# Mutating a minibinder against a Gordonia DUF3263 domain-containing protein

The target is a DUF3263 domain-containing protein from Gordonia.

Target sequence: MARSATVGHADELIRFARAWAPFGGPGDEVFVTFGVGQAEFYQRVMSALATNSGGLPVCEAADLQRHCRRQLALLRAGARPSR

Starting binder: SSEEEAKELAEKIKKLLEELGAKEIEIEFDPKAITVEAKLGELELVLAFLKDGDVALDVYEEGELIPNADEENEELQELAKKLREEVKDYLESQ

Folding the sequences together gives this model.
């Protein structure tokens, strides 16, 4: 998926993260969709939220940020994501 | 029971964090992992403990991850070790 515009890509990252968050995260679908690993994906989502909340209410953006932080910490601890 | 064990563990985790002055402590229990979030002054801490893995401690300041902050802070390293000892038996029993 080629990206040259930052705003459109940021919105896409946020929507994808929101869609998968209730299920504990996207797992391998991240690589299929964005060509990156899960840790990089969550870092990109957090950066996108910090720059542009994607039109989310403040509380929803905060909840998604928290979700990303937890998932990133789990990945750093060496856990394999459960499907 | 497993519910009583989780409650006791949560209270121990909260007390250890509160002794350091942490606030807004949230703990999530999963069958193979425990995650802890807390605010310590201007810092936001995120800890993850895995059944078969080690521990991770992420430190955020003003929403941004501080690279290697855990490696440069012996107090936070000791916190992570203490918490790992408290969670070890619980995770292995799940």
């Amino acid at each position: 998926m080629a990206r040259s515009a930052t705003v459109g890509h940021a919105d896409e990252l946020i929507r994808f993260a929101r869609a998968w968050a209730p299920f504990g995260g996207p797992g391998d679908e991240v690589f299929v969709t964005f060509g990156v690993g899960q840790a990089e994906f969550y870092q990109r989502v957090m950066s996108a939220l910090a720059t542009n909340s994607g039109g989310l209410p403040v509380c929803e953006a905060a909840d998604l940020q928290r979700h990303c932080r937890r998932q990133l910490a789990l990945l750093r601890a060496g856990a394999r994501p459960s499907r | 029971s497993s519910e009583e064990e989780a409650k006791e563990l949560a209270e121990k985790i909260k007390k250890l964090l509160e002794e350091l002055g942490a606030k807004e402590i949230e703990i999530e229990f999963d069958p193979k992992a425990i995650t802890v979030e807390a605010k310590l002054g201007e810092l936001e801490l995120v800890l993850a403990f895995l059944k078969d893995g080690d521990v991770a401690l992420d430190v955020y300041e003003e929403g941004e991850l501080i690279p290697n902050a855990d490696e440069e802070n012996e107090e936070l390293q000791e916190l992570a070790k203490k918490l790992r000892e408290e969670v070890k038996d619980y995770l292995e029993s799940q």

All structures and outcomes here are computed predictions of the interface, not measurements.

## Round 1: Glu37→Gln + Tyr60→Phe + Leu65→Tyr

The binder's Glu37 forms salt bridges with target Arg66 and Arg70, Tyr60 rests against target Met46 and Arg69, and Leu65 has no steady partner. With these mutations, the predicted interaction suffers.

Gln37 hydrogen-bonds to target Arg66 and Arg69, Phe60 adds target Leu72, and Tyr65 grazes target Arg76. The binder shifts, and its Glu44 loses a salt bridge to Arg69. Lost charge pairing is a plausible cause.

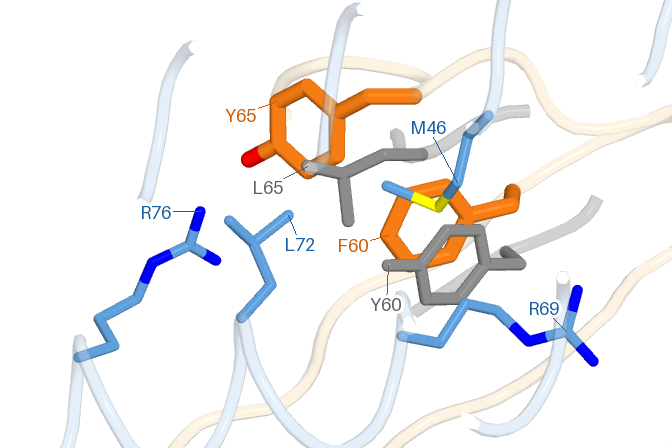
Tyr60→Phe and Leu65→Tyr, with old side chains gray, new ones orange, and target Met46, Arg69, Leu72 and Arg76 blue. In every panel, a dashed line is a polar contact in that particular model; the text counts only contacts that most of the models share.

## Round 2: Glu37→Asp + Glu44→Asn + Tyr60→Arg

In the starting binder, Glu37 pairs with target Arg66 and Arg70, while Glu44 and Tyr60 both meet target Arg69. This combination is likely a wash.

Asp37 takes over the Arg69 salt bridge, Asn44 lies against that arginine, and Arg60 reaches target Gln43 and Leu72. The new contacts may offset the lost ones, and the starting design stays.

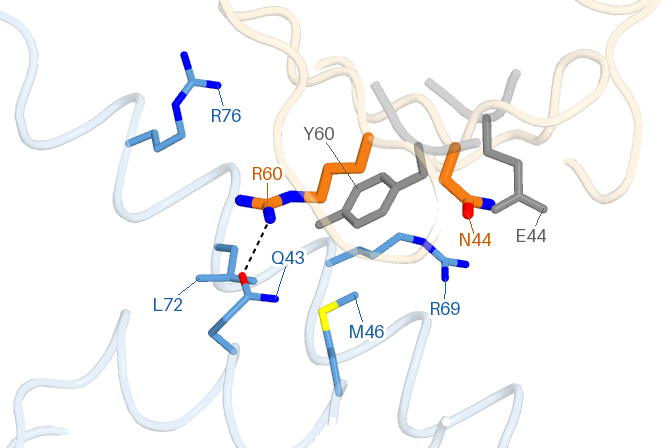
Tyr60→Arg and Glu44→Asn near target Gln43, Met46, Arg69 and Leu72.

## Round 3: Ala48→Ile

Binder Ala48 sits against Ala73 and Leu74 on a target helix. With isoleucine here, the design is expected to bind less strongly.

Ile48 keeps both partners, but binder Thr35, Val46 and Ala56 lose contacts. The extra bulk probably props the surfaces apart.

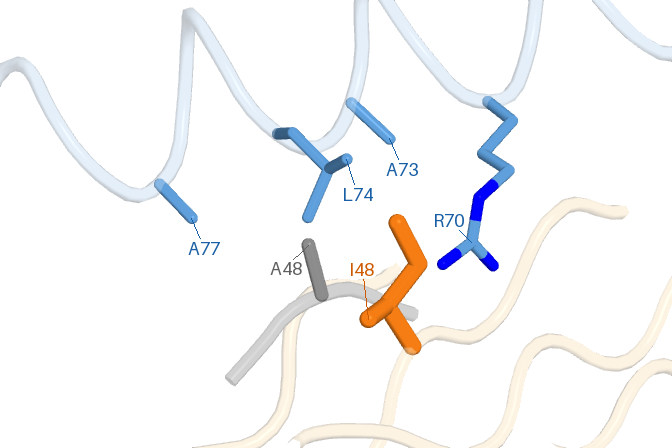
Ala48→Ile beside target Arg70, Ala73, Leu74 and Ala77.

## Round 4: Asp58→Pro

Binder Asp58 touches target Ala73 and forms a salt bridge with target Arg76. The proline variant is predicted to perform worse than the running best.

Pro58 touches both residues but has no charge, and binder Leu57 loses its backbone hydrogen bond to Arg76. Proline may also distort the strand.

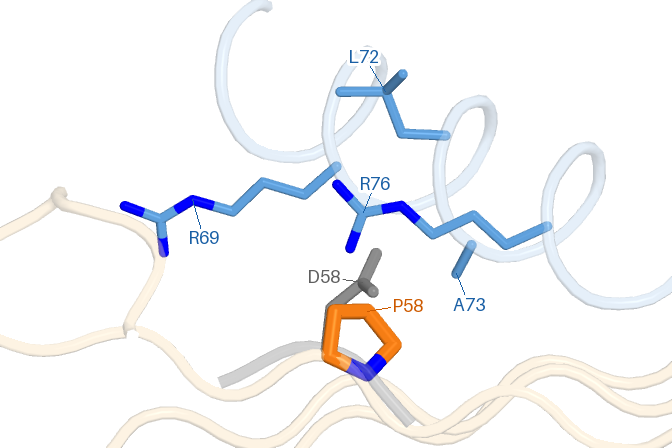
Asp58→Pro with target Arg69, Leu72, Ala73 and Arg76.

## Round 5: Val46→Trp + Ala48→Ile + Ala56→Asp

These small binder residues line the target helix: Val46 at Arg69 and Ala73, Ala48 at Ala73 and Leu74, and Ala56 at Arg76 and Ala77. The modelled interaction suffers badly.

The variant cannot be placed reliably, so there are no contacts to explain the drop. Crowding is one possibility.

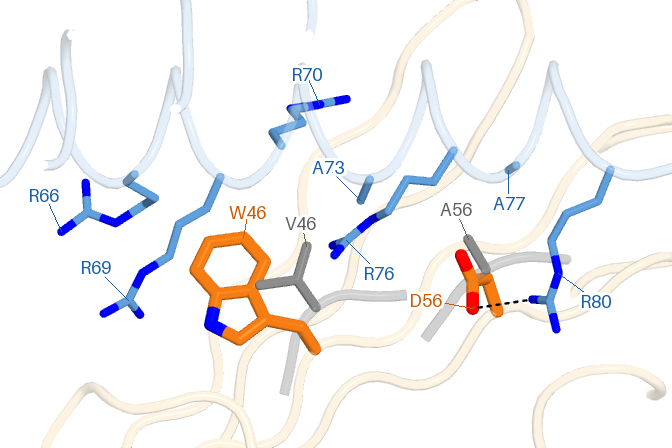
Val46→Trp and Ala56→Asp near target Arg69, Ala73, Arg76 and Ala77.

## Round 6: Glu26→Pro

Glu26, in a binder loop, only brushes target Arg66. Proline is likely an improvement, and it joins the running best.

The backbones of binder Pro26 and Thr35 now hydrogen-bond to target Arg70, and binder Glu37 settles against it. Proline may hold the loop in a shape that suits this arginine.

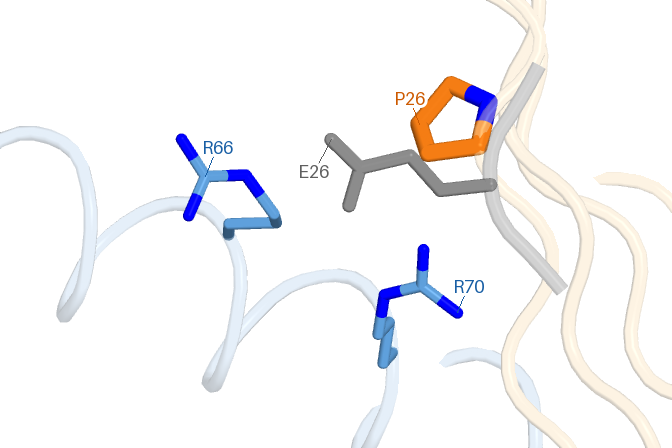
Glu26→Pro beside target Arg66 and Arg70.

## Round 7: Tyr60→Leu

Binder Tyr60 lies against target Met46 and Arg69. With leucine instead, the design is expected to bind far less strongly.

Leu60 keeps Arg69 but loses Met46, and a new salt bridge from binder Glu37 to Arg69 does not compensate. Leucine may lack the reach this position needs.

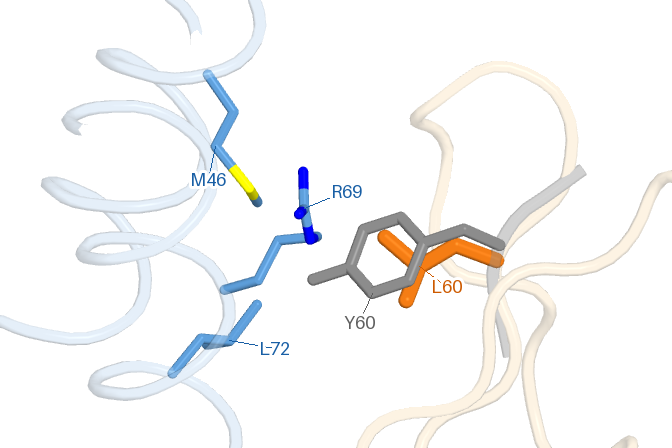
Tyr60→Leu with target Met46, Arg69 and Leu72.

## Round 8: Thr35→Ser + Asp54→Tyr

Binder Thr35 hydrogen-bonds to target Arg70 and touches target Leu74, while Asp54 skims target Ala77 and the tail beyond. This variant is predicted to perform far worse than the running best.

Tyr54 leans on target Ala77 and Arg80, but Ser35 hardly reaches Arg70, and binder Pro26 loses its hydrogen bond there. Loosening the network around Arg70 probably outweighs the gain.

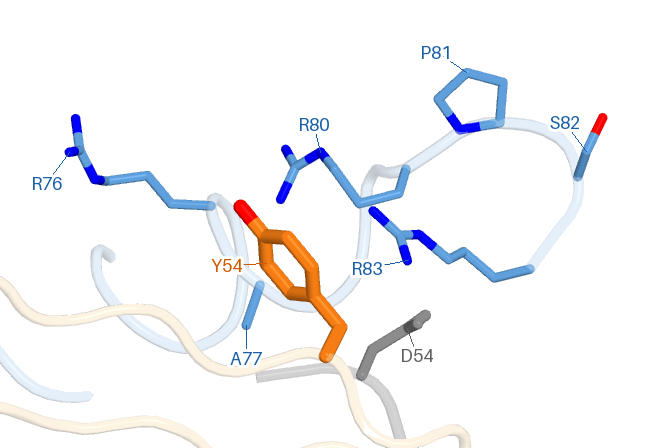
Asp54→Tyr near target Ala77, Arg80, Pro81, Ser82 and Arg83.

## Round 9: Ala48→Ile

The alanine facing target Ala73 and Leu74 is replaced again, now in the binder carrying Pro26. The predicted interaction suffers heavily.

Ile48 retains those partners, but binder Pro26 and Thr35 lose their backbone hydrogen bonds to target Arg70, and Thr35 leaves Leu74. Again, bulk seems to displace neighboring contacts.

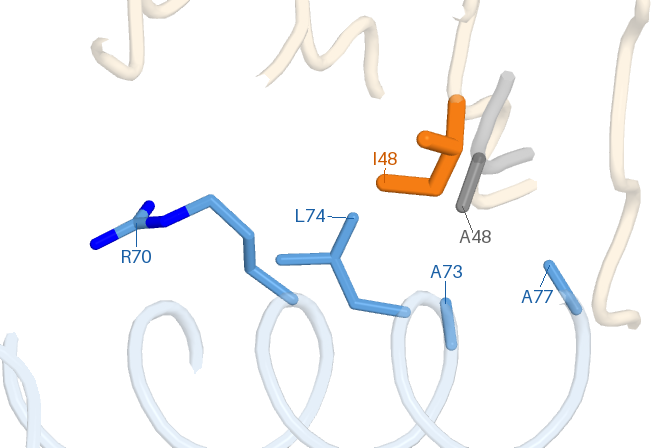
Ala48→Ile facing target Arg70, Ala73, Leu74 and Ala77.

## Round 10: Glu44→Ala

Binder Glu44 forms a salt bridge with target Arg69. Alanine is likely a setback.

Ala44 makes no lasting contact, and binder Glu37 switches from target Arg70 to Arg69. One acid apparently cannot cover for both here.

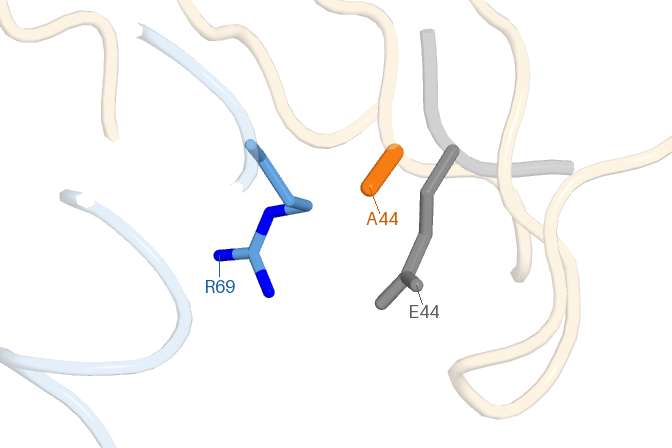
Glu44→Ala beside target Arg69.

## Round 11: Val46→Tyr + Leu57→Val

Binder Val46 touches target Arg69, and Leu57 now only grazes target Arg76. With both mutations, the design is expected to bind more strongly, and it becomes the running best.

Tyr46 spreads across target Arg66, Arg69 and Arg70. The Val57 backbone hydrogen-bonds to Arg76, which also gains a salt bridge from binder Asp70. Aromatic rings lie well against arginines, which may help, though either mutation could be responsible.

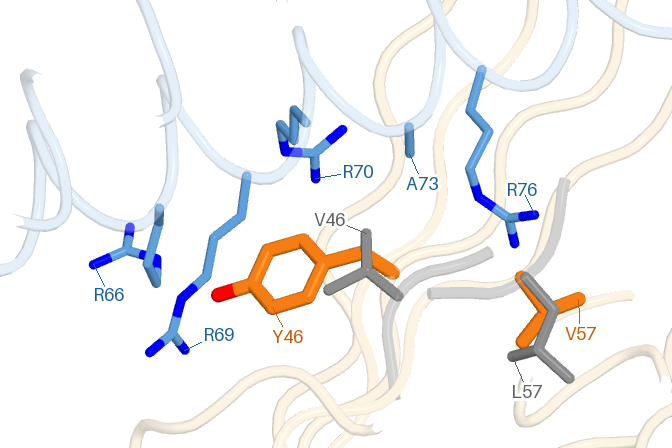
Val46→Tyr and Leu57→Val with target Arg66, Arg69, Arg70 and Arg76.

## Round 12: Ala33→Glu + Glu44→Asp

Binder Ala33 just reaches target Leu74, and Glu44 pairs with target Arg69. This variant is predicted to perform far worse than the running best.

No dependable binding arrangement emerges. A charge beside leucine or a shorter acid could hurt, but both explanations are guesses.

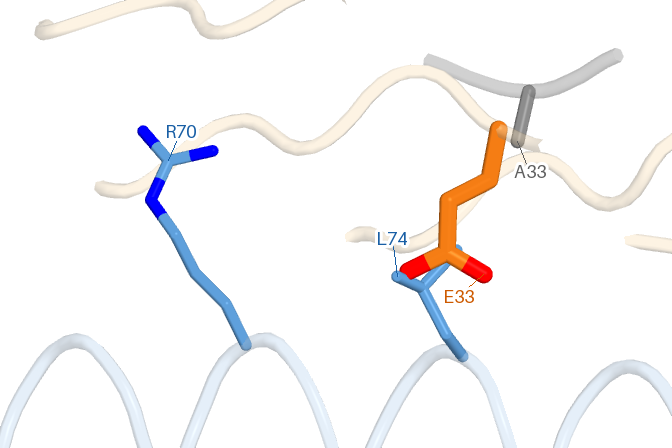
Ala33→Glu, laid onto the earlier design's pose, near target Arg70 and Leu74.

## Round 13: Tyr46→Phe + Ala48→Pro + Ala56→Leu

Binder Tyr46 covers target Arg66, Arg69 and Arg70, while the two alanines face the target helix from Ala73 to Ala77. This set is likely a major setback.

Phe46 keeps the arginines, Pro48 hardly meets Ala73, and Leu56 touches Ala73 and Ala77. The binder shifts, and its Thr35 loses packing against target Arg70 and Leu74. The alanine replacements are the likelier culprits, though neither is isolated.

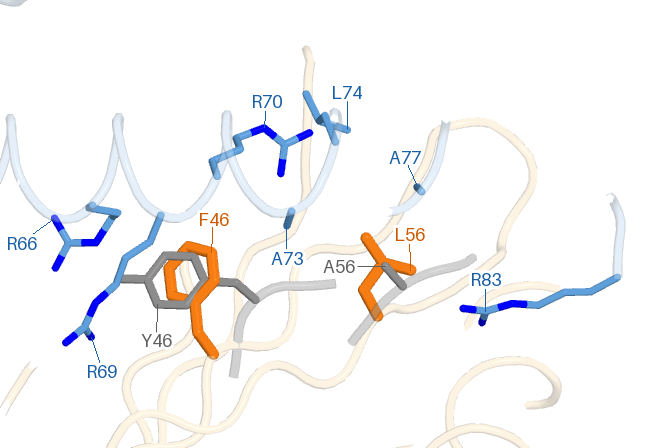
Tyr46→Phe and Ala56→Leu with target Arg66, Arg69, Arg70, Ala73 and Ala77.

## Round 14: Glu28→Gln + Asp70→Ala

Binder Glu28 pairs with target Arg70, and binder Asp70 with target Arg76 and Arg80. The computed interaction is essentially unaffected, and the running best stays.

Gln28 still touches Arg70, while Ala70 has no steady partner. The lost salt bridges may be dispensable because other binder acids serve the same arginines.

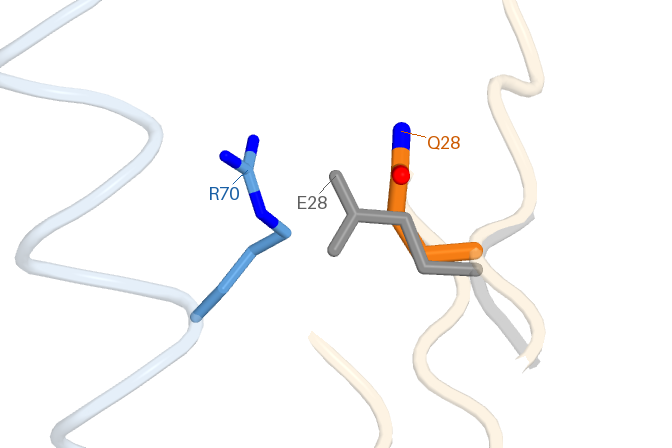
Glu28→Gln beside target Arg70.

## Round 15: Glu37→Arg + Asp58→Ala + Glu71→Ser

Each of these binder acids pairs with target arginines: Glu37 with Arg66 and Arg70, Asp58 with Arg76, and Glu71 with Arg80. The mutated design is expected to bind far less strongly.

Its placement is too uncertain to give contacts. Stripping acids and adding a positive charge plausibly spoils the match to this basic surface.

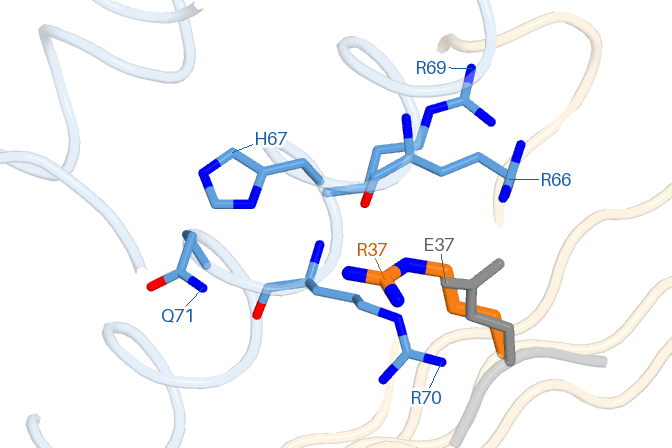
Glu37→Arg, laid onto the earlier design's pose, near target Arg66, Arg69 and Arg70.

## Round 16: Asp30→Asn + Asp54→Ser + Val57→Ile

Binder Asp30 has no steady partner, Asp54 skims target Ala77, Arg80 and Arg83, and the Val57 backbone hydrogen-bonds to target Arg76. The combination is likely an improvement, and it is carried forward.

Asn30 remains unengaged, Ser54 still only skims the target, and Ile57 keeps the backbone bond. These contacts do not explain the gain.

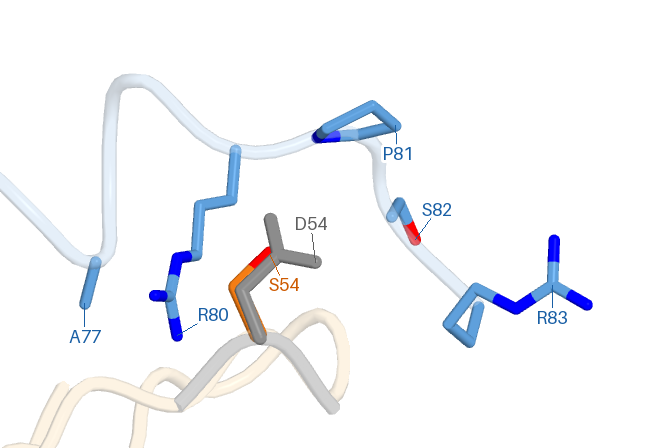
Asp54→Ser near target Ala77, Arg80, Pro81, Ser82 and Arg83.

## Round 17: Ser54→Asn + Tyr60→Leu + Asn68→Asp

Binder Ser54 brushes the target's tail, Tyr60 rests on target Arg69, and Asn68 grazes target Arg76. This variant is predicted to perform far worse than the running best.

The modelled complex is too uncertain to interpret. Leu60 is a reasonable suspect, given its effect alone in round 7.

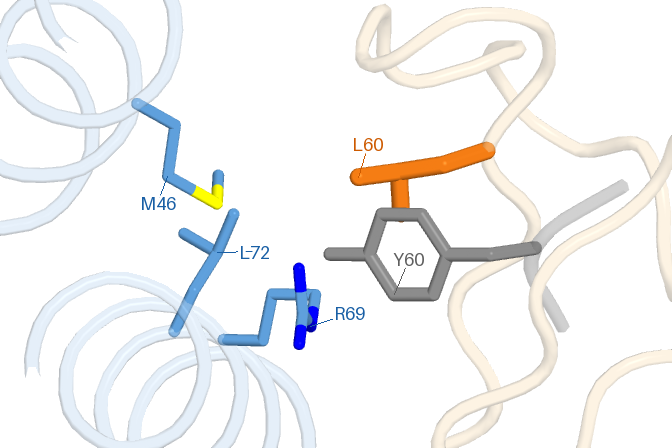
Tyr60→Leu near target Met46, Arg69 and Leu72.

## Round 18: Glu44→Trp + Val55→Met

Binder Glu44 pairs with target Arg69, and the Val55 backbone hydrogen-bonds to target Arg80. The predicted interaction suffers.

Both new residues make only glancing contact, and binder Gly63 loses its backbone bond to Arg69. The missing polar interactions probably account for the decline.

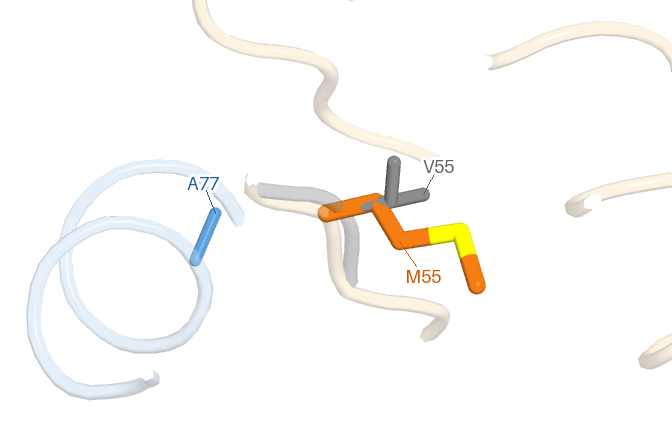
Val55→Met beside target Ala77.

## The overall best design

The round 16 design is the best, and it is predicted to be far better than the start. Its net changes are Glu26→Pro + Asp30→Asn + Val46→Tyr + Asp54→Ser + Leu57→Ile.

Final binder: SSEEEAKELAEKIKKLLEELGAKEIPIEFNPKAITVEAKLGELELYLAFLKDGSVAIDVYEEGELIPNADEENEELQELAKKLREEVKDYLESQ

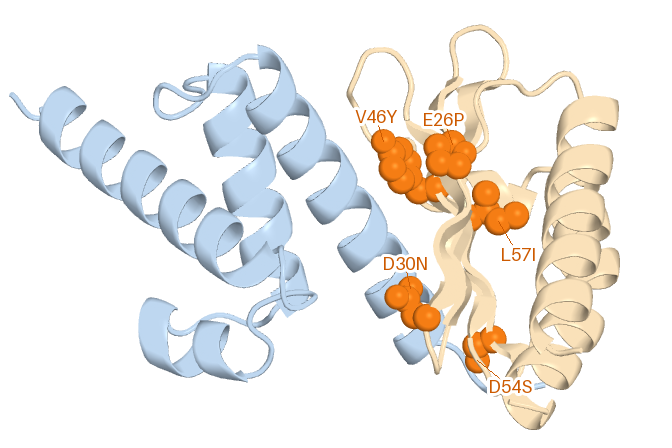
The final complex, with the target pale blue, the binder pale orange, and side chains that differ from the start as orange spheres.

## What this target wants

The predictions favor a binder sheet that lies close against the target's arginine-rich helix and meets its charges with acids. Binder Glu37 serves target Arg66 and Arg70, Glu44 serves target Arg69, and Asp58 serves target Arg76. The binder's acids at 28 and 70 appear more expendable.

Opposite target Ala73, Leu74 and Ala77, they favor a small alanine at binder position 48, with Thr35 and Ala56 probably worth keeping. Large side chains fit nearer target Arg69, where the best design has tyrosines at 46 and 60. Proline suits loop position 26, while positions 55 and 57 contribute through their backbones.

The predictions argue against bulk at 48, leucine at 60, proline in the contacting strands, and removing the central acids without compensating contacts.